Designing an antibody Fv against molybdopterin synthase sulfur carrier subunit

The target is the molybdopterin synthase sulfur carrier subunit from a Planctomycetaceae bacterium.

Target sequence: MEKSQRQKSAMPTRLLWEPSNGEPVRSSWAMQITVKLMGFLKEKTPPGNTITLVDPTTVEELLNALDVPSELVQVTTINGSFEQDRSRQLADGDELSVIPPVGGG

Starting Fv, numbered sequentially along each chain: VH: EVKLVESGGGLVKPGGSLKLSCAASGFTFDDYTMSWVRQTPEKRLEWVATIFPVVGVTYSLDSVKGRFTFFRDNARNTLYLQMSSLRSEDTAMYFCSRGDLDTSDVYWGQGTLVTVSS VL: DVLMTQTPLSLPVGLGDQASISCRSSQSLVLYEGINSLEWYLQKPGQSPKLLIYKASNRDSGVPDRFSGSGSGTDFTLKISRVEAEDLGVYYCFQSLVLPKTFGGGTKLEIK

Every structure and binding outcome here is a computed prediction, with no measurement behind it.

1. VL Ser96→Ile leaves predicted binding about the same. The serine, in CDR-L3, only grazes target Val102 and Gly103. Isoleucine packs against Gly103, and VL Lys101 gains a hydrogen bond to the backbone of target Gly104. The larger side chain fits beside the target's glycine-rich tail but brings no clear benefit, so the starting Fv remains the parent sequence.

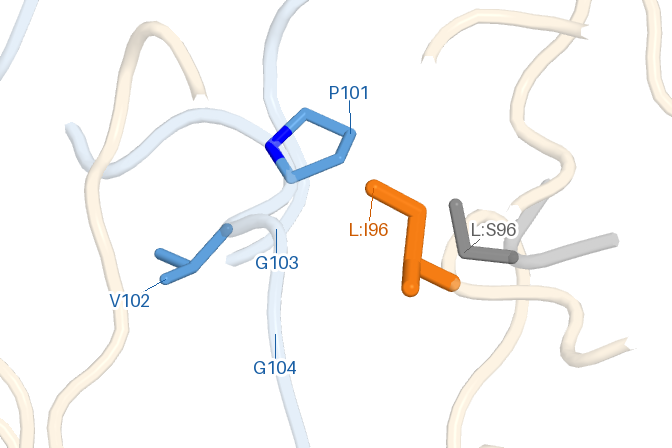
VL Ser96→Ile beside target Pro101, Val102, Gly103 and Gly104, with the old side chain in gray, the new one in orange and target residues in blue. Throughout, dashed lines are the polar contacts of just the one model drawn; the discussion ignores those that don't recur across predictions.

2. VH Thr33→Leu is predicted to improve binding. Both residues pack on target Val102 from CDR-H1, but leucine is longer and has no hydroxyl, which probably makes it a better partner for a nonpolar valine. Elsewhere, VH Tyr59 gains a hydrogen bond to the backbone of target Gln74, VH Leu101 reaches target Ile99 and VL Leu31 reaches target Phe40, while VL Tyr32 leaves target Pro69. This design becomes the parent sequence.

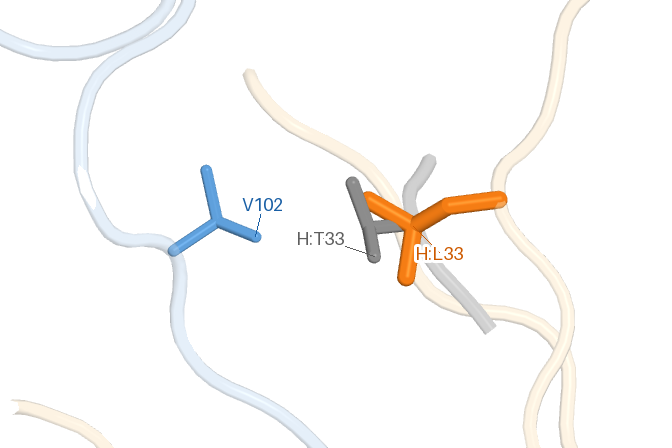
VH Thr33→Leu with target Val102.

3. With VH Thr58→Ser, the modelled interaction is essentially unchanged. Neither side chain makes a lasting contact with the target from this CDR-H2 position, so removing a methyl group has little to act on. The parent sequence keeps its threonine.

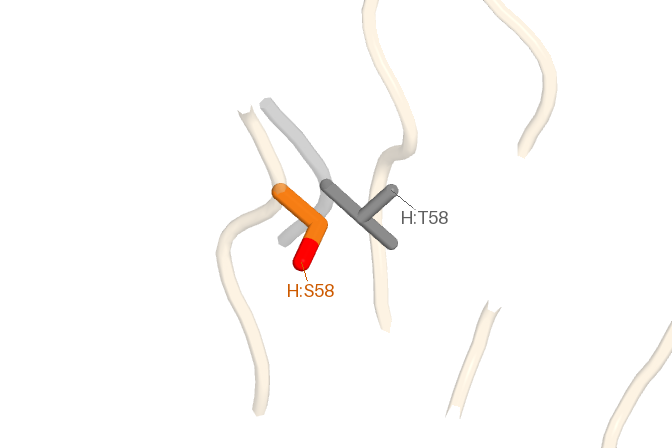
VH Thr58→Ser, with no target residue near enough to draw.

4. VH Phe52→Gln + VH Leu101→Gly is predicted to bind far more weakly. In the parent sequence, Phe52 in CDR-H2 lies against target Gln74, Val75 and Ile99, and Leu101 in CDR-H3 against target Met38 and Ile99. The variant has no reliable docked arrangement. Trading a ring for a polar amide while deleting a leucine side chain probably strips too much cover from this hydrophobic patch, though the two effects cannot be separated. Neither replacement is kept.

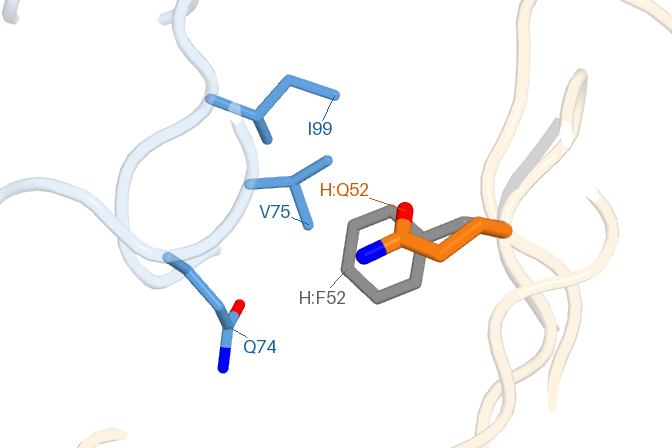
VH Phe52→Gln near target Gln74, Val75 and Ile99, with the variant overlaid on the earlier design's pose.

5. For VH Val54→Ala + VL Phe94→Thr, predicted binding is much weaker. Val54 in CDR-H2 packs on target Thr77 and Phe82, while the ring of Phe94 in CDR-L3 supports target Gly104 and Gly105. Glycines have no side chains to get in the way, so a flat ring can lie directly against their backbone. Both replacements remove nonpolar bulk, and the Fv can no longer be placed with confidence. Either or both could be responsible, and the pair is discarded.

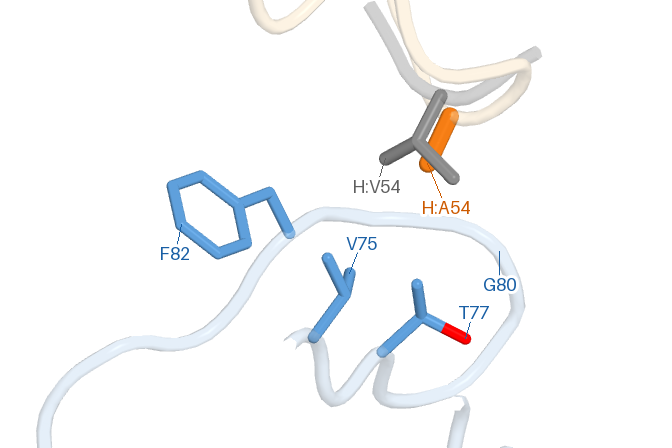
VH Val54→Ala near target Val75, Thr77, Gly80 and Phe82, with the variant superimposed on the earlier design's pose.

6. The modelled interface deteriorates with VH Gly56→Asn. Neither residue holds a steady contact with the target, but nearby VH Val54 loses its packing on target Phe82, while VL Leu99 picks up target Gln74. Glycine may allow a bend in CDR-H2 that asparagine reproduces less well, although the contacts alone do not settle this. Gly56 stays.

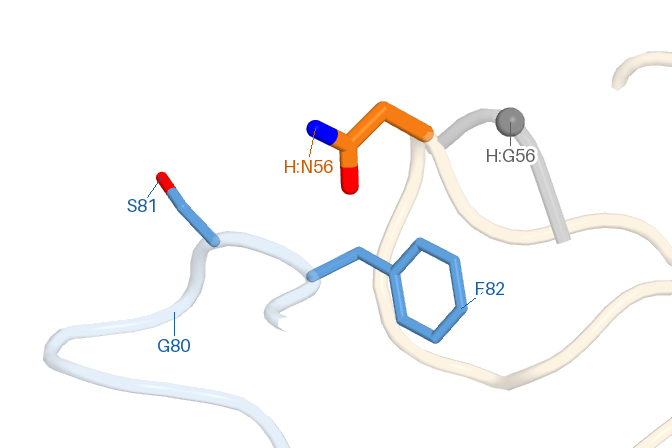
VH Gly56→Asn near target Gly80, Ser81 and Phe82.

7. VH Ser97→His makes little difference to predicted binding. At the base of CDR-H3, serine hydrogen-bonds to the backbone of target Gly105, the last residue of the chain. The bulkier histidine only brushes Gly104 and Gly105, and the pose shifts. VH Val37 loses target Gly105, VH Val54 moves from target Phe82 to Met38, and VH Val57 gains target Thr77. The backbone of VL Ser96 takes over from VH Tyr59 in bonding to target Gln74. Gains and losses appear to cancel, and the parent sequence stands.

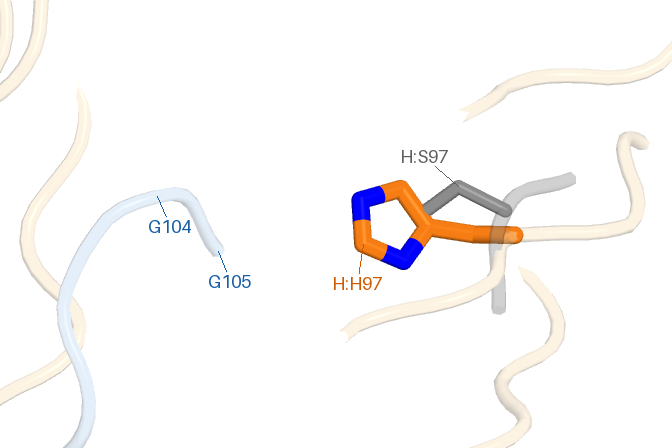
VH Ser97→His with target Gly104 and Gly105.

8. Predicted binding is stronger with VH Phe29→Leu. This CDR-H1 position has no stable target contact before or after, so the effect is presumably indirect. It usually faces into the VH domain, where a smaller residue could let the loops settle differently. Across the interface, the backbones of VL Ser96 and Leu97 now hydrogen-bond to target Gln74, and VL Leu99 packs against it. These gains seem to outweigh the loss of VH Val54's packing on target Thr77 and Phe82 and of VH Tyr59's bond to Gln74. The replacement joins VH Leu33 in the parent sequence.

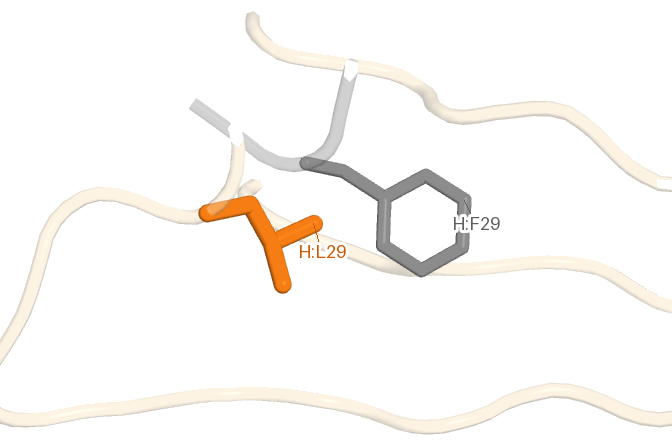
VH Phe29→Leu, with no target residue within drawing distance.

9. VH Leu33→Trp + VL Leu31→Asn is predicted to impair binding severely. VH Leu33 rests on target Val102, and VL Leu31 in CDR-L1 fits among target Phe40, Leu72 and Pro101. With both replaced, no dependable pose emerges. Tryptophan may be too large for a spot that accepts threonine and leucine, and asparagine is a poor chemical match for a nonpolar cluster, but neither is tested alone. Both leucines stay.

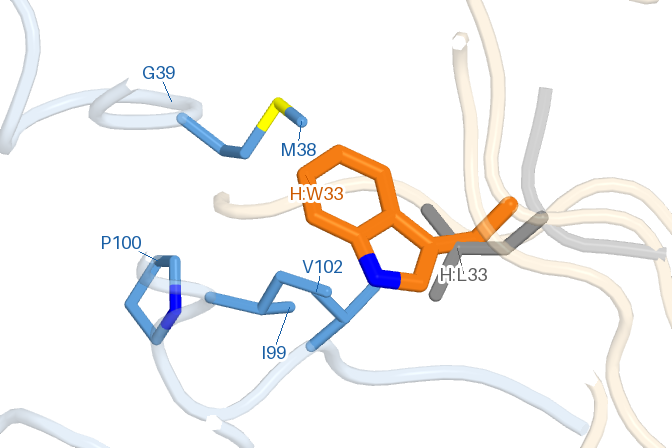
VH Leu33→Trp with target Met38, Gly39, Ile99, Pro100 and Val102.

10. With VL Ser96→Gly, the modelled interaction gets weaker. In the current parent sequence, the serine bonds to target Gln74 through its own backbone and also to the backbone of target Val102. Glycine merely skims target Pro101, Val102 and Gly103. The hydrogen bonds from VL Leu97 to target Gln74 and from VL Lys101 to target Gly104 also disappear, despite new CDR-H2 contacts with target Gln74 and Val75. Since isoleucine is tolerated in design 1, on an earlier parent, the likely problem is that glycine loosens CDR-L3. Serine is retained.

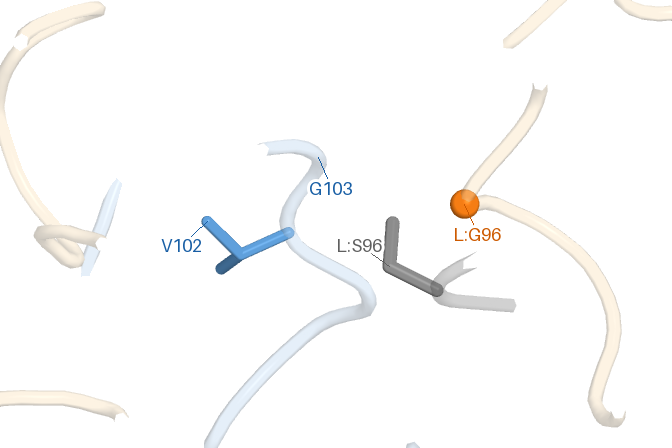
VL Ser96→Gly beside target Val102 and Gly103.

11. VH Ser35→Asn + VL Tyr32→Thr is predicted to bind more weakly. Asn35 in CDR-H1 packs on target Gly105, which the serine hardly reaches, and VL Tyr41 gains a hydrogen bond to that glycine's backbone. In CDR-L1, Thr32 hydrogen-bonds to target Glu71 but gives up the tyrosine's packing on target Phe40 and Leu72. VH Leu101 also loses target Val102. The new polar contacts may not repay the lost nonpolar ones, though the cost cannot be assigned to one replacement. The pair is dropped.

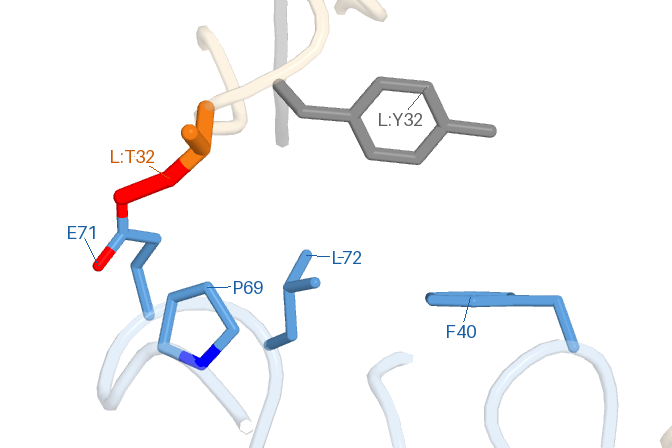
VL Tyr32→Thr with target Phe40, Pro69, Glu71 and Leu72.

12. VH Val57→Ile is predicted to impair binding. Valine in CDR-H2 touches both target Thr77 and Phe82, whereas isoleucine keeps only Phe82. VH Tyr59 regains its bond to the backbone of target Gln74, but VH Leu101 loses target Val102, and VL Ser96 loses its bonds to target Gln74 and Val102. The extra carbon may nudge the Fv out of position at a closely fitting spot. Valine stays.

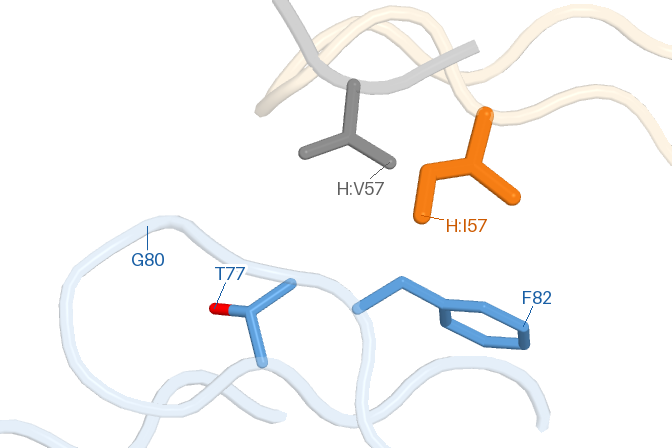
VH Val57→Ile near target Thr77, Gly80 and Phe82.

13. Predicted binding is weaker with VL Leu99→Ile. Both isomers pack on target Gln74 from CDR-L3, so the visible differences lie elsewhere. VH Ser35 replaces VH Ser97 in bonding to target Gly105, and CDR-H2 gains packing on target Gln74 and Val75, while VH Leu101 and VL Ser96 both lose target Val102. Branching closer to the backbone may alter how the loop sits, but the contacts give no clear explanation. The replacement is not kept.

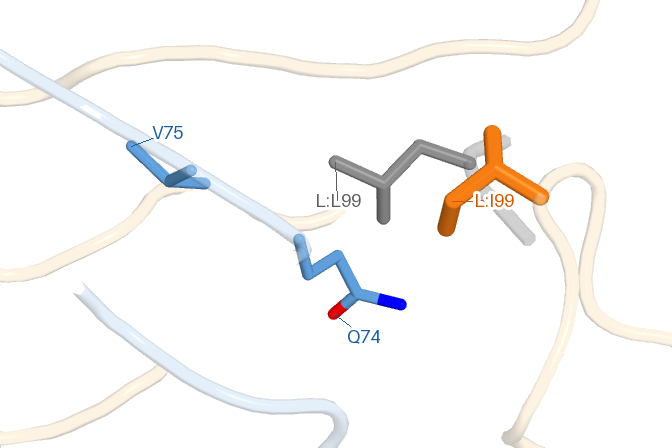
VL Leu99→Ile with target Gln74 and Val75.

14. VH Tyr59→Asn + VL Tyr32→Gln is predicted to bind about as tightly as the parent sequence. Asn59 in CDR-H2 only grazes target Phe82, on which the tyrosine packs. Gln32 loses target Phe40 but still packs on Leu72, and VH Ser35 gains a hydrogen bond to the backbone of target Gly105. Neither ring appears essential in this combination. Glutamine's reach to target Leu72, which threonine lacks in design 11, may help, although the accompanying replacements differ. The parent sequence is unchanged.

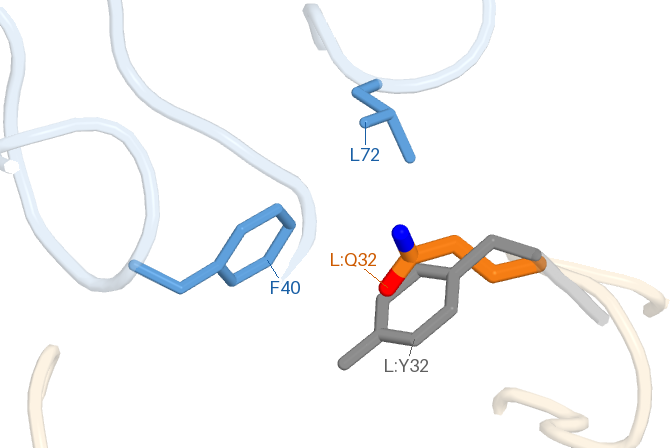
VL Tyr32→Gln with target Phe40 and Leu72.

15. The modelled interface deteriorates sharply with VL Leu99→Ser. Leucine packs on target Gln74, whereas the short, polar serine makes no lasting target contact. The backbone bonds from VL Ser96 and Leu97 to Gln74 vanish too, as does Ser96's bond to target Val102. VH Phe52 and Tyr59 move onto Gln74 without making up the loss. Together with design 13, this suggests that leucine's size and shape both help seat CDR-L3. Leu99 stays.

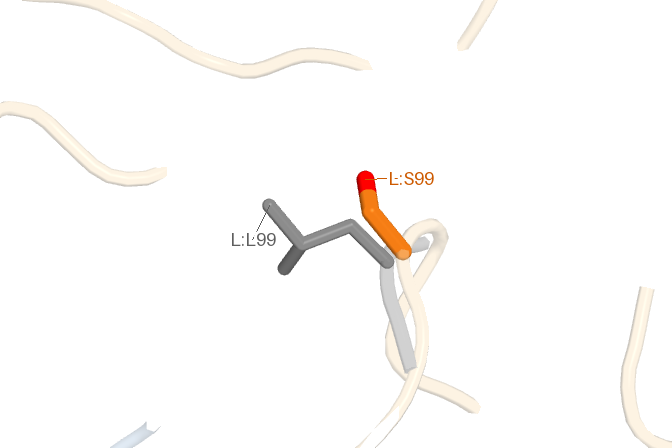
VL Leu99→Ser, with the old binder overlaid on the new pose and no target residue close enough to draw.

16. VH Pro53→Val + VH Thr58→Ser is predicted to bind more tightly. Position 53 has no steady target contact with either residue, and Ser58 only brushes target Phe82. The notable gain is at VH Val55, which now packs on target Met38 and Ile99, while VH Leu101 and VL Ser96 lose their contacts with target Val102. Removing proline's backbone constraint may let CDR-H2 settle onto the hydrophobic patch. Thr58→Ser alone is neutral in design 3, which points toward Val53, but that test uses an earlier parent and Val53 is never tried alone. Both replacements are kept.

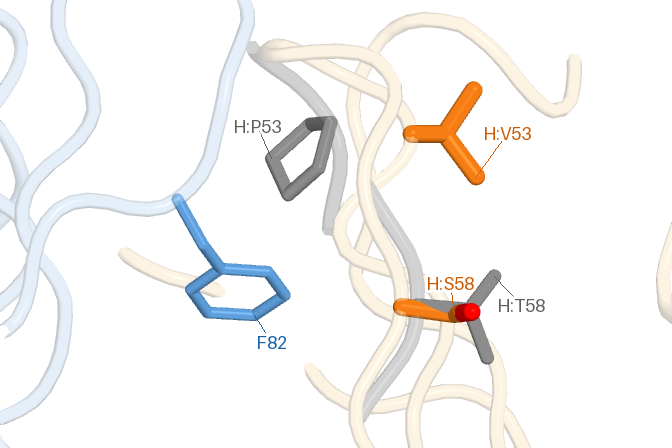
VH Pro53→Val and VH Thr58→Ser with target Phe82.

Design 16 is the best overall, carrying VH Phe29→Leu + Thr33→Leu + Pro53→Val + Thr58→Ser and an unchanged VL. Its predicted binding is much stronger than that of the starting Fv, although the modelled interface earns only moderate confidence.

Final sequence: VH: EVKLVESGGGLVKPGGSLKLSCAASGFTLDDYLMSWVRQTPEKRLEWVATIFVVVGVSYSLDSVKGRFTFFRDNARNTLYLQMSSLRSEDTAMYFCSRGDLDTSDVYWGQGTLVTVSS VL: DVLMTQTPLSLPVGLGDQASISCRSSQSLVLYEGINSLEWYLQKPGQSPKLLIYKASNRDSGVPDRFSGSGSGTDFTLKISRVEAEDLGVYYCFQSLVLPKTFGGGTKLEIK

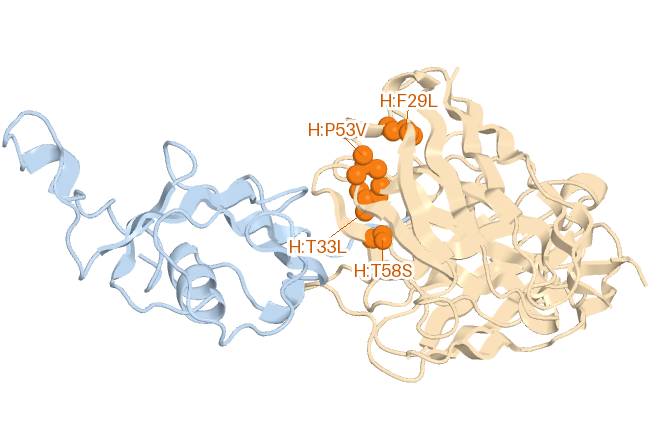
The final complex, with the target in pale blue, the binder in pale orange and side chains that differ from the start as orange spheres.

Against this target, the predictions favor well-fitted nonpolar side chains. VH Phe52, Val54, Val55, Val57 and Leu101 cover the surface formed by target Met38, Val75, Thr77, Phe82 and Ile99, with VH Asp102 adding a salt bridge to target Lys42. VL Leu31 and Tyr32 cover target Phe40 and Leu72. At target Val102, VH position 33 does better with leucine than threonine.

The target's glycine tail offers only backbone. In the final model it lies against VL Phe94 and VH Trp47 and Val106, and takes hydrogen bonds from VH Ser97 and VL Glu39 and Lys101. Target Gln74 is best served by leucine at VL 99, alongside backbone bonds from VL Ser96 and Leu97. Positions with little direct contact matter too, as the predictions prefer leucine at VH 29, glycine at VH 56 and the pairing of VH Val53 with Ser58.

The changes to avoid are glycine at VL 96, serine at VL 99, and even the conservative step to isoleucine at VL 99 or VH 57. Paired replacements that disturb VH Phe52 and Leu101, VH Val54 and VL Phe94, or VH Leu33 and VL Leu31 are all predicted to weaken binding greatly, so these nonpolar contacts are best left intact.